Mutations in a nanobody designed against a Tox-URI2 domain-containing protein

The target was a Tox-URI2 domain-containing protein from Bacteroidota, possibly represented here by a single domain. Its binding site spanned a set of β-strands, an adjoining loop and a neighbouring helix, mixing hydrophobic side chains with charged ones. All structures and outcomes below were computed, and none was confirmed by experiment.

Target sequence: MPHNNSNQSTKPNHLYEIIDKESEDTYKYGISCDPVGEDGLSDRMRDQINFLNRLFEWVRFFGRILIFDIPGKKEARRLEKEHIKEYEKLHGRKPKGNIRY

Starting nanobody: QVQLVETGGGLVQAGGSLRLSCATSGFTYKEPLMGWYRQAPGKERELVASITILGYANYADSVKGRFTISRDNAKNTISLEMNSLKPDDTAVYYCNIDDVIRGRDDNWGQGTQVTVSS

Predicted structure:
Amino acid sequence: MPHNNSNQSTKPNHLYEIIDKESEDTYKYGISCDPVGEDGLSDRMRDQINFLNRLFEWVRFFGRILIFDIPGKKEARRLEKEHIKEYEKLHGRKPKGNIRY
Amino acid sequence: QVQLVETGGGLVQAGGSLRLSCATSGFTYKEPLMGWYRQAPGKERELVASITILGYANYADSVKGRFTISRDNAKNTISLEMNSLKPDDTAVYYCNIDDVIRGRDDNWGQGTQVTVSS
């Protein structure tokens, strides 16, 4: 859940997934501390989804939040890396949007 | 061909406990997010709890502190432990994987009825 109180307290992060509906697979994992809007997306997620859908010229990519209210960016990065590593273990490769060796 | 079989429902008094179980097909161990949903008569189906492939859980505000979701990827099962049950928890409970975003509406099972009497 998003915190809408103060930017002086703990800045919550979230771990999100961008899904490629054509392949029915994870395109990328990502993190953000942007506020989550009423559509269930943060600005970071919305920008990436909009960019991808414009690039492919149809509504192919969707997003959802996997973990809310992560305390701090360091912990969010750790969780992101763990999920990417688990994906790689299961699929033999990283998600296409996370390929950066 | 995802198959989902929910069990563990029943009739309990308010304050009681139940443990729901969901047997899933062998394809679900790779799913990044799985969840329990519920639907009371005349209401829309709502998310109760979700859990990532690595076991990190999210809960609806109405069940926080009372319900615990768990996931066993080796057995392709998801469970929902429900404590301090209230009459408002009365519903058919369903497990599912990728519901709205991936268009997997045919993944819904028959569900399991939970009835909480006062």

Residues are numbered sequentially along each chain, not by an antibody scheme, and belong to the binder unless assigned to the target. Initially, CDR2 lay between the target's helix and its L66–F68 segment, CDR3 covered the strands, and CDR1 reached both helix and strands. Each trial was compared with the baseline, the best design up to that point.

The first trial combined L33G in CDR1 with R102S in CDR3. L33 had rested on target R64 and L66, while R102 touched target I19 and formed a salt bridge with target E17, close to the like-charged R64. Carrying both mutations, the binder was predicted to interact far more weakly than the baseline. No reliable binding arrangement emerged, perhaps because hydrophobic and ionic contacts were removed together.

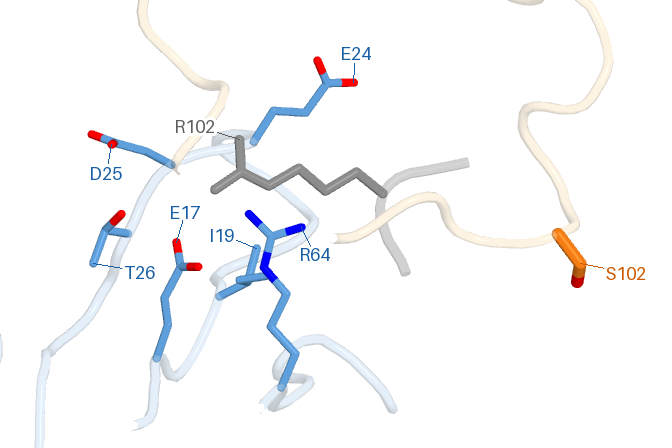
R102S near target E17, I19 and R64, with the old side chain gray, the new one orange and target residues blue. Throughout, dashed lines are the polar contacts of just the one model drawn; a bond that most other predictions lack is treated as absent in the text.

Trial 2 made T52G and L54D in CDR2. T52 had contacted target L66 and I67 and hydrogen-bonded to target H83, and L54 lay against E82, H83 and E86 of the target helix. The pair strongly disfavored predicted binding, and the binder could not be placed with confidence. Glycine cannot supply threonine's hydrogen bond, and aspartate would probably be repelled by the glutamates.

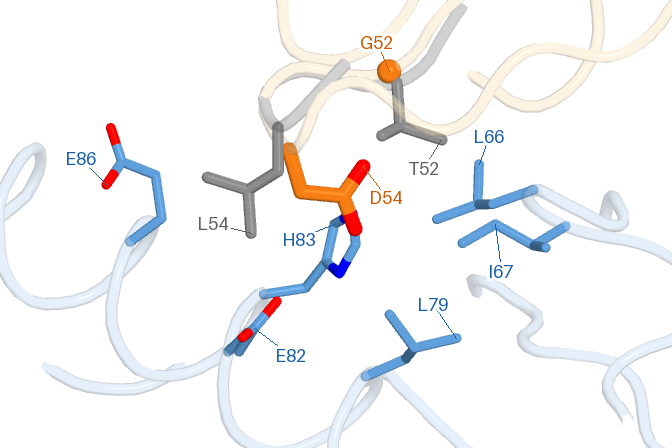
L54D and T52G beside target L66, E82, H83 and E86.

In trial 3, T52F replaced the same threonine, and Y59K changed a CDR2 residue without lasting target contact. Predicted affinity fell sharply, leaving no dependable model of the complex. A phenyl ring may be too large for the space beside target H83, although Y59K could also have contributed.

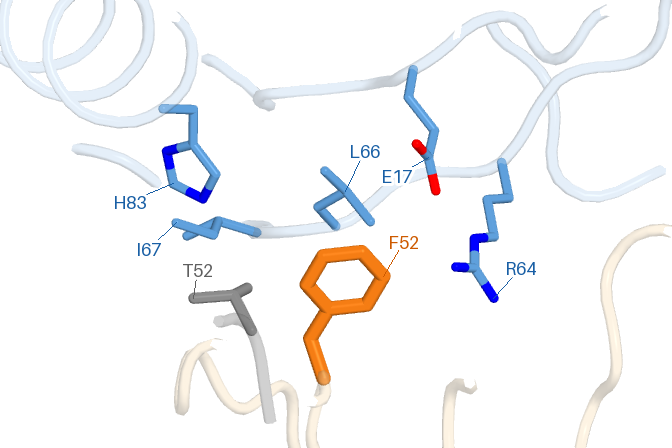
T52F among target L66, I67 and H83.

Trial 4 paired Y29E in CDR1 with I97M in CDR3. Y29 had leaned on target L90, and I97 only grazed target R64. The modelled interaction roughly matched the baseline's, and the mutations were not kept. Neither new residue held a steady contact, suggesting that the originals contributed little in this orientation.

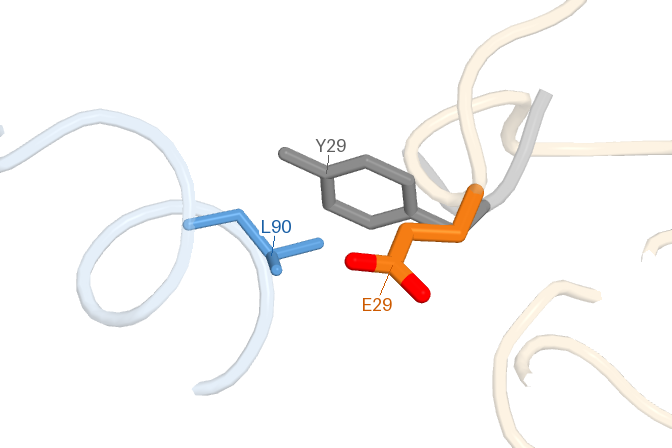
Y29E next to target L90.

Trial 5 introduced P32Q, L33K and L54W, where proline had touched target E17 and the leucines had covered the target's strand and helix. Together they heavily disfavored predicted binding, and no credible pose was found. Lysine near target R64 may have been repelled, or tryptophan may have been too bulky.

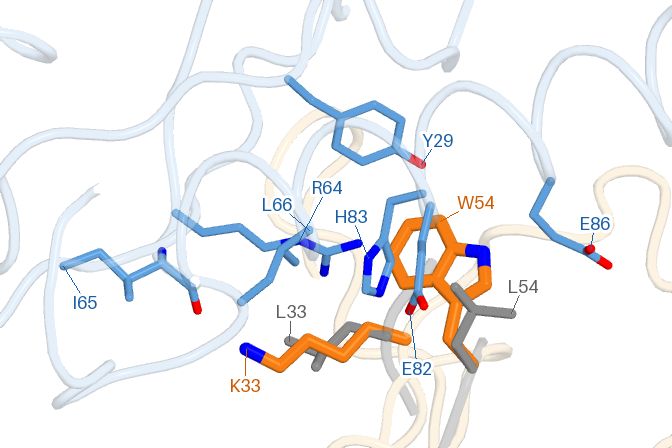
L54W and L33K with target R64, L66, H83 and E86.

Trial 6 revisited those leucines with L33A and L54I. Predicted affinity fell. I54 retained the helix contacts, but A33 scarcely reached target R64 and L66. The binder shifted, separating T52 from target L66 and breaking the hydrogen bond from Y56 to target E82. Position 33 may need a larger nonpolar side chain to seat CDR2.

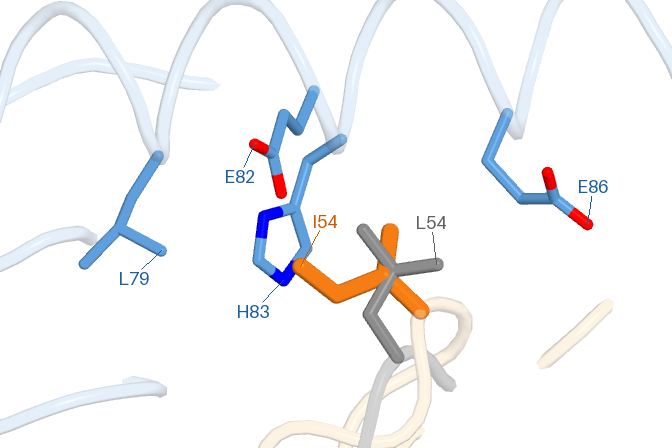
L54I against target E82, H83 and E86.

Trial 7 joined L54D, at the helix, to Y56R. The CDR2 tyrosine had contacted target I67, L79 and H83 besides bonding to target E82. The predicted interaction was much weaker, with no trustworthy pose. Any attraction between arginine and the acidic helix apparently failed to offset the lost ring and the added aspartate.

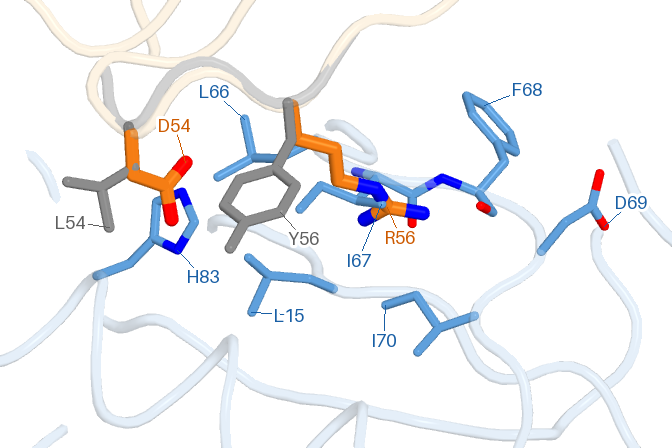
Y56R and L54D near target I67, F68 and H83.

Trial 8 combined K30H, L54F and R102S. K30 in CDR1 had touched target L90 and H91, L54 the target's E82, H83 and E86, and R102 its E17 and I19. The set disfavored predicted binding. In a shifted pose, H30 kept only target H91, F54 kept only target H83, and S102 had no stable partner. These losses offered a plausible explanation but singled out no mutation.

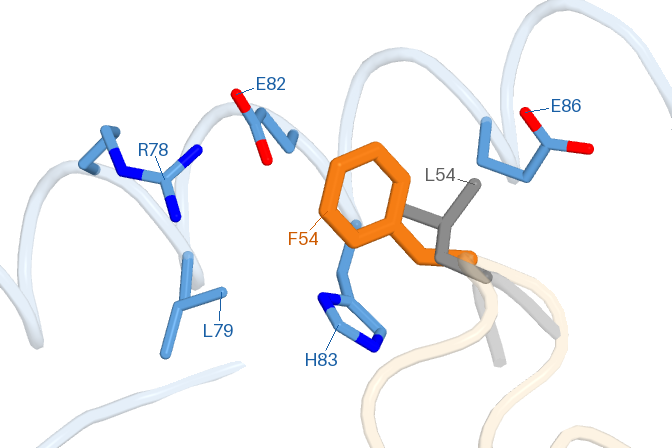
L54F beside target E82, H83 and E86.

Trial 9 made E31K in CDR1 with I53F and N58F in CDR2. E31 had no persistent contact, I53 touched target E86, and N58 lay on target F68, hydrogen-bonding to the backbone there and at target L66. Predicted affinity dropped steeply. Without a reliable pose, the cause remained unclear.

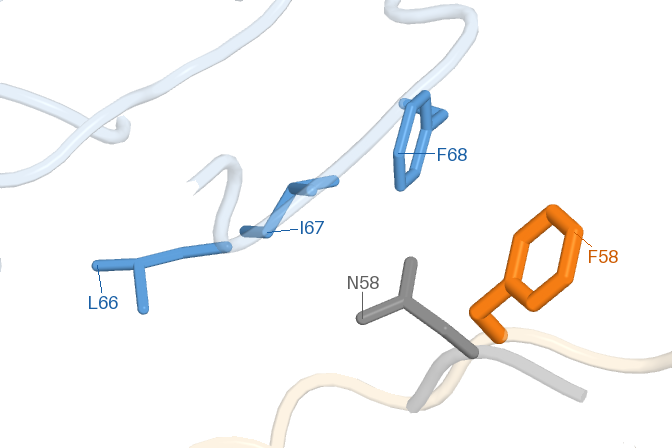
N58F alongside target L66, I67 and F68.

Trial 10 paired E31K, at that unengaged position, with I101P in CDR3, where isoleucine had covered target I19, F62 and R64. The binder was predicted to interact more strongly and became the baseline. K31 hydrogen-bonded to the backbone of target E24, P101 only brushed the surface, and V100 gained contact with target F62. Lysine may have suited the acidic patch while proline reshaped the loop, but their effects were not separated.

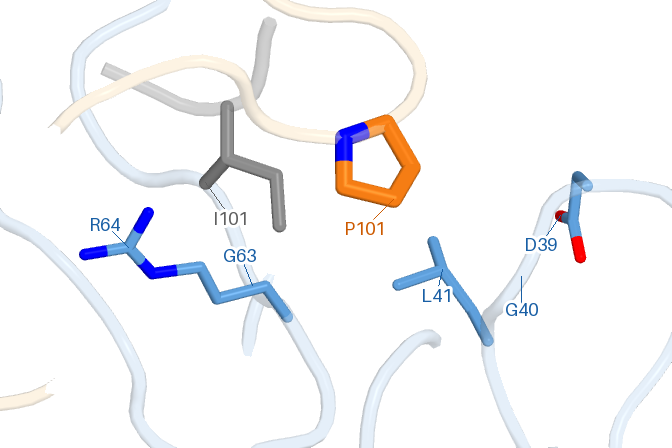
I101P near target D39, L41, G63 and R64.

Trial 11 applied L54S at the helix, with D98H and P101F at CDR3 positions that only skimmed the target around R64. These strongly disfavored predicted binding. H98 made a backbone hydrogen bond with target R64 and F101 reached target I19, K21 and F62, but S54 hardly met the helix. The binder moved, and T52, Y56 and N58 all lost contacts, suggesting that CDR3 gains could not compensate for a loosened CDR2.

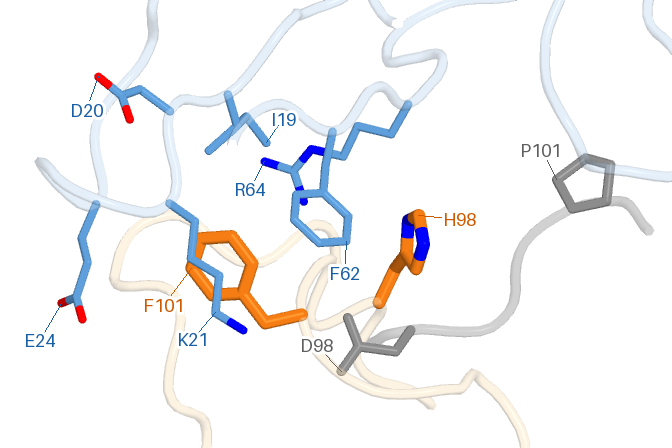
P101F and D98H with target I19, K21, F62 and R64.

Trial 12 combined L54F, N58F and V100G, altering the helix contact, the hydrogen bonds to the target backbone and the contact with target F62, respectively. Predicted affinity rose, and this variant became the baseline. F54 lay against target H83, E86 and Y87, F58 covered target I67, F68 and D69, and G100 made little contact. The binder repositioned, with Y29 now hydrogen-bonding to target E17 and lying on target I19 and E24. Each phenylalanine had appeared in an earlier unfavorable combination, so any benefit from the rings probably depended on the accompanying residues and pose.

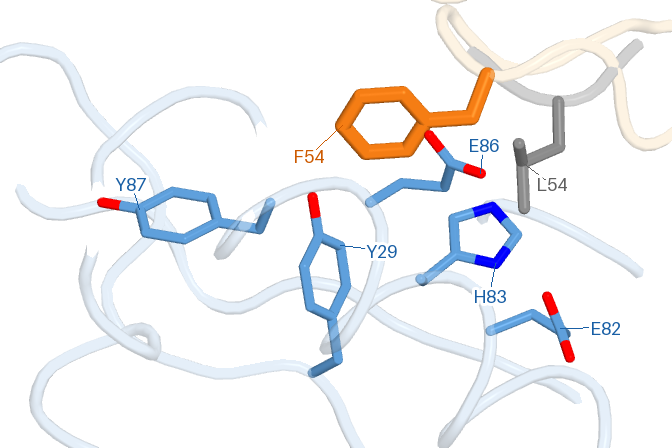
L54F against target H83, E86 and Y87.

Trial 13 made Y29H, F54L and F58L, shrinking the aromatic residues on the target's strands, helix and loop. The predicted interaction was far weaker, and no convincing pose remained. The new orientation may have relied on these broad rings collectively.

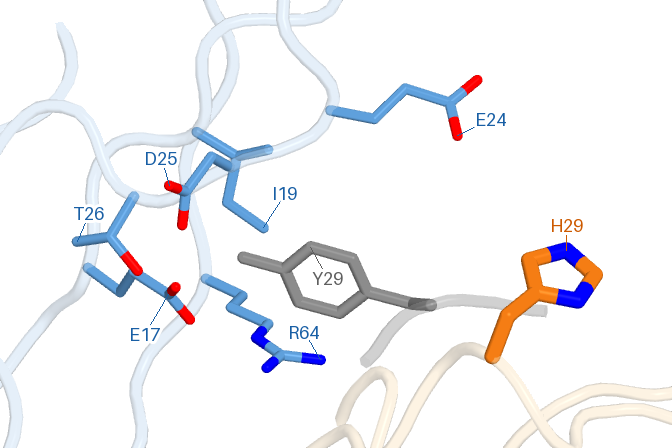
Y29H near target E17, I19, E24 and R64.

Trial 14 introduced S50P, F54L and Y56F in CDR2. S50 had grazed target L66, while both rings lay on the helix, Y56 bonding to target E82. The combination greatly disfavored predicted binding and gave no dependable complex. Y56F removed the hydrogen-bonding hydroxyl, but reduced packing at position 54 or backbone strain from proline could equally have mattered.

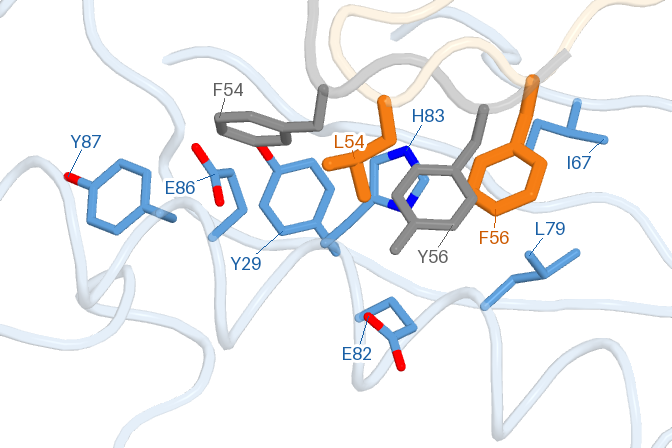
Y56F and F54L beside target L79, E82, H83 and Y87.

Trial 15 made D98S and D99H in CDR3. D98 now engaged target R64 through a salt bridge and a backbone hydrogen bond, whereas D99 barely reached it. Predicted affinity fell. S98 preserved the backbone bond and H99 made only glancing contacts, so the lost charge pairing was the likeliest cause.

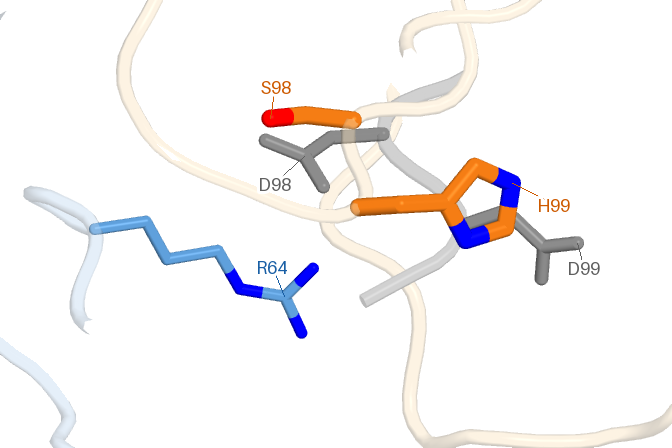
D98S and D99H next to target R64.

Trial 16 paired S50F, at the edge of target L66, with F54N, where the ring had covered target H83, E86 and Y87. The binder was predicted to interact much more weakly and could not be positioned reliably. Asparagine offers little nonpolar surface, and a ring at position 50 may have crowded the interface.

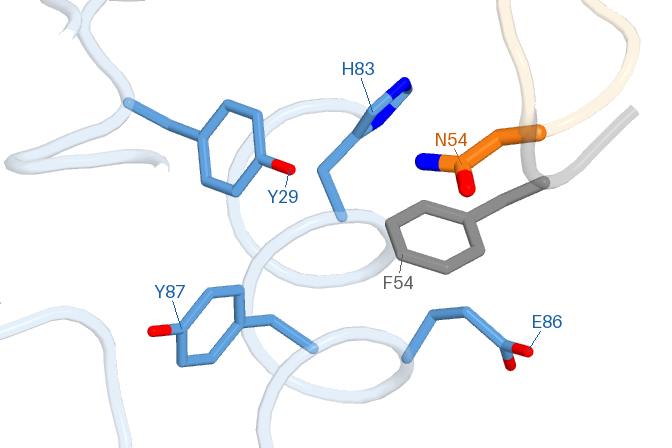
F54N near target H83, E86 and Y87.

Trial 17 combined F58N, P101I and R102S. F58 had covered target I67–D69, P101 touched target I19, and R102 no longer had a steady partner. The mutations disfavored predicted binding. N58 recovered its hydrogen bonds to the target backbone but missed target D69, I101 touched target I19 and K21, and S102 stayed unengaged. The contacts did not clearly explain the decline, though ring packing or proline's rigidity may have been missed.

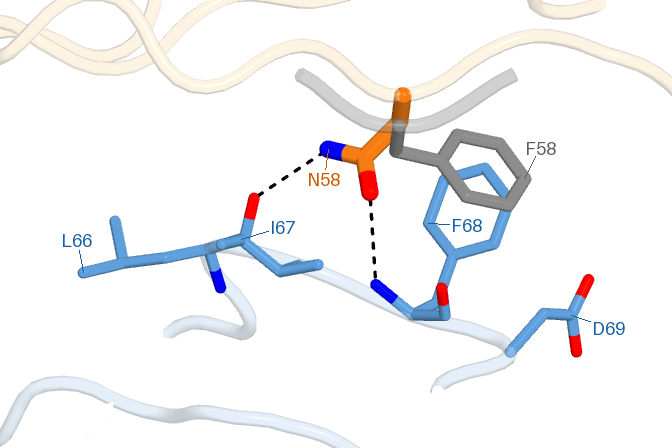
F58N alongside target L66, I67, F68 and D69.

Trial 18 applied Y29G, Y56S and F58V to the rings lying on the target's strands, helix and loop. Predicted affinity fell sharply. In a displaced pose, G29 lost steady contact, S56 only brushed the helix, and V58 retained just target I67. The small side chains presumably left too much surface uncovered.

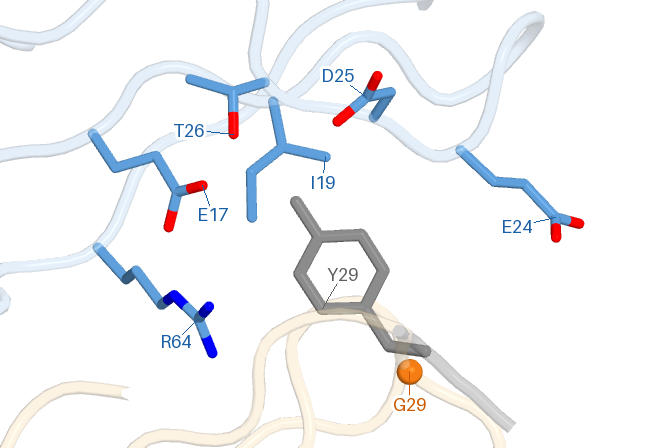
Y29G near target E17, I19, E24 and R64.

Trial 19 made Y29R, G100Y and P101R. All the original residues lay near target I19, with Y29 also bonding to target E17 and touching target R64. The predicted interaction was far weaker, with no credible pose. Added bulk and positive charge around target R64 may have been responsible.

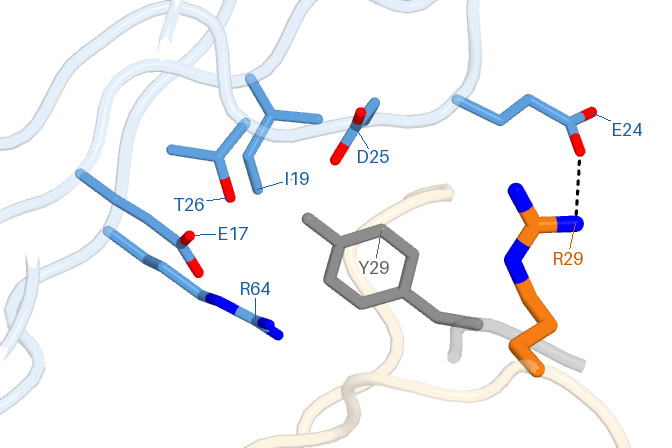
Y29R among target E17, I19, E24 and R64.

The best design overall came from trial 12 and carried E31K, L54F, N58F, V100G and I101P. It was predicted to bind more strongly than the starting nanobody, through a confidently modelled interface.

Final nanobody: QVQLVETGGGLVQAGGSLRLSCATSGFTYKKPLMGWYRQAPGKERELVASITIFGYAFYADSVKGRFTISRDNAKNTISLEMNSLKPDDTAVYYCNIDDGPRGRDDNWGQGTQVTVSS

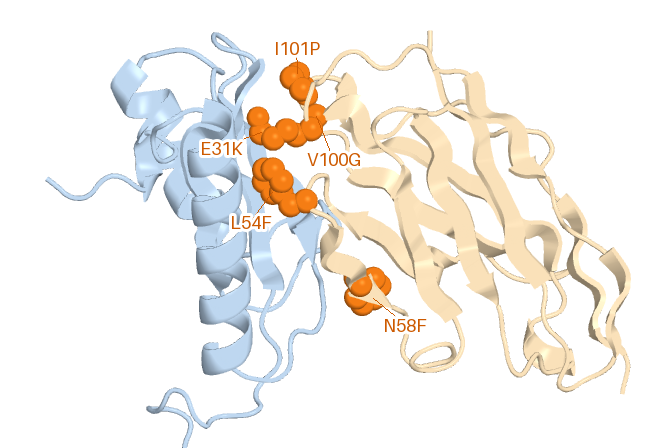
The final complex, with the target pale blue, the binder pale orange and the mutated side chains as orange spheres.

For this target, the predictions favored a CDR2 with a small hydrogen-bonding residue at 52 beside target H83, phenylalanine at 54 on the helix, tyrosine at 56 bonding to target E82, and phenylalanine at 58 over target I67–D69. On the strands, they favored tyrosine at 29 near target E17 and I19, leucine at 33 on target L66, and aspartate at 98 opposite target R64. Lysine at 31, which finally formed a salt bridge with target D25, and compact residues at 100 and 101 completed the arrangement. They argued against polar or acidic residues at 54, shrinking the interface rings, bulk at 50 or 52, and added positive charge near target R64. Because mutations were always tested in groups, these preferences remain inferences about combinations.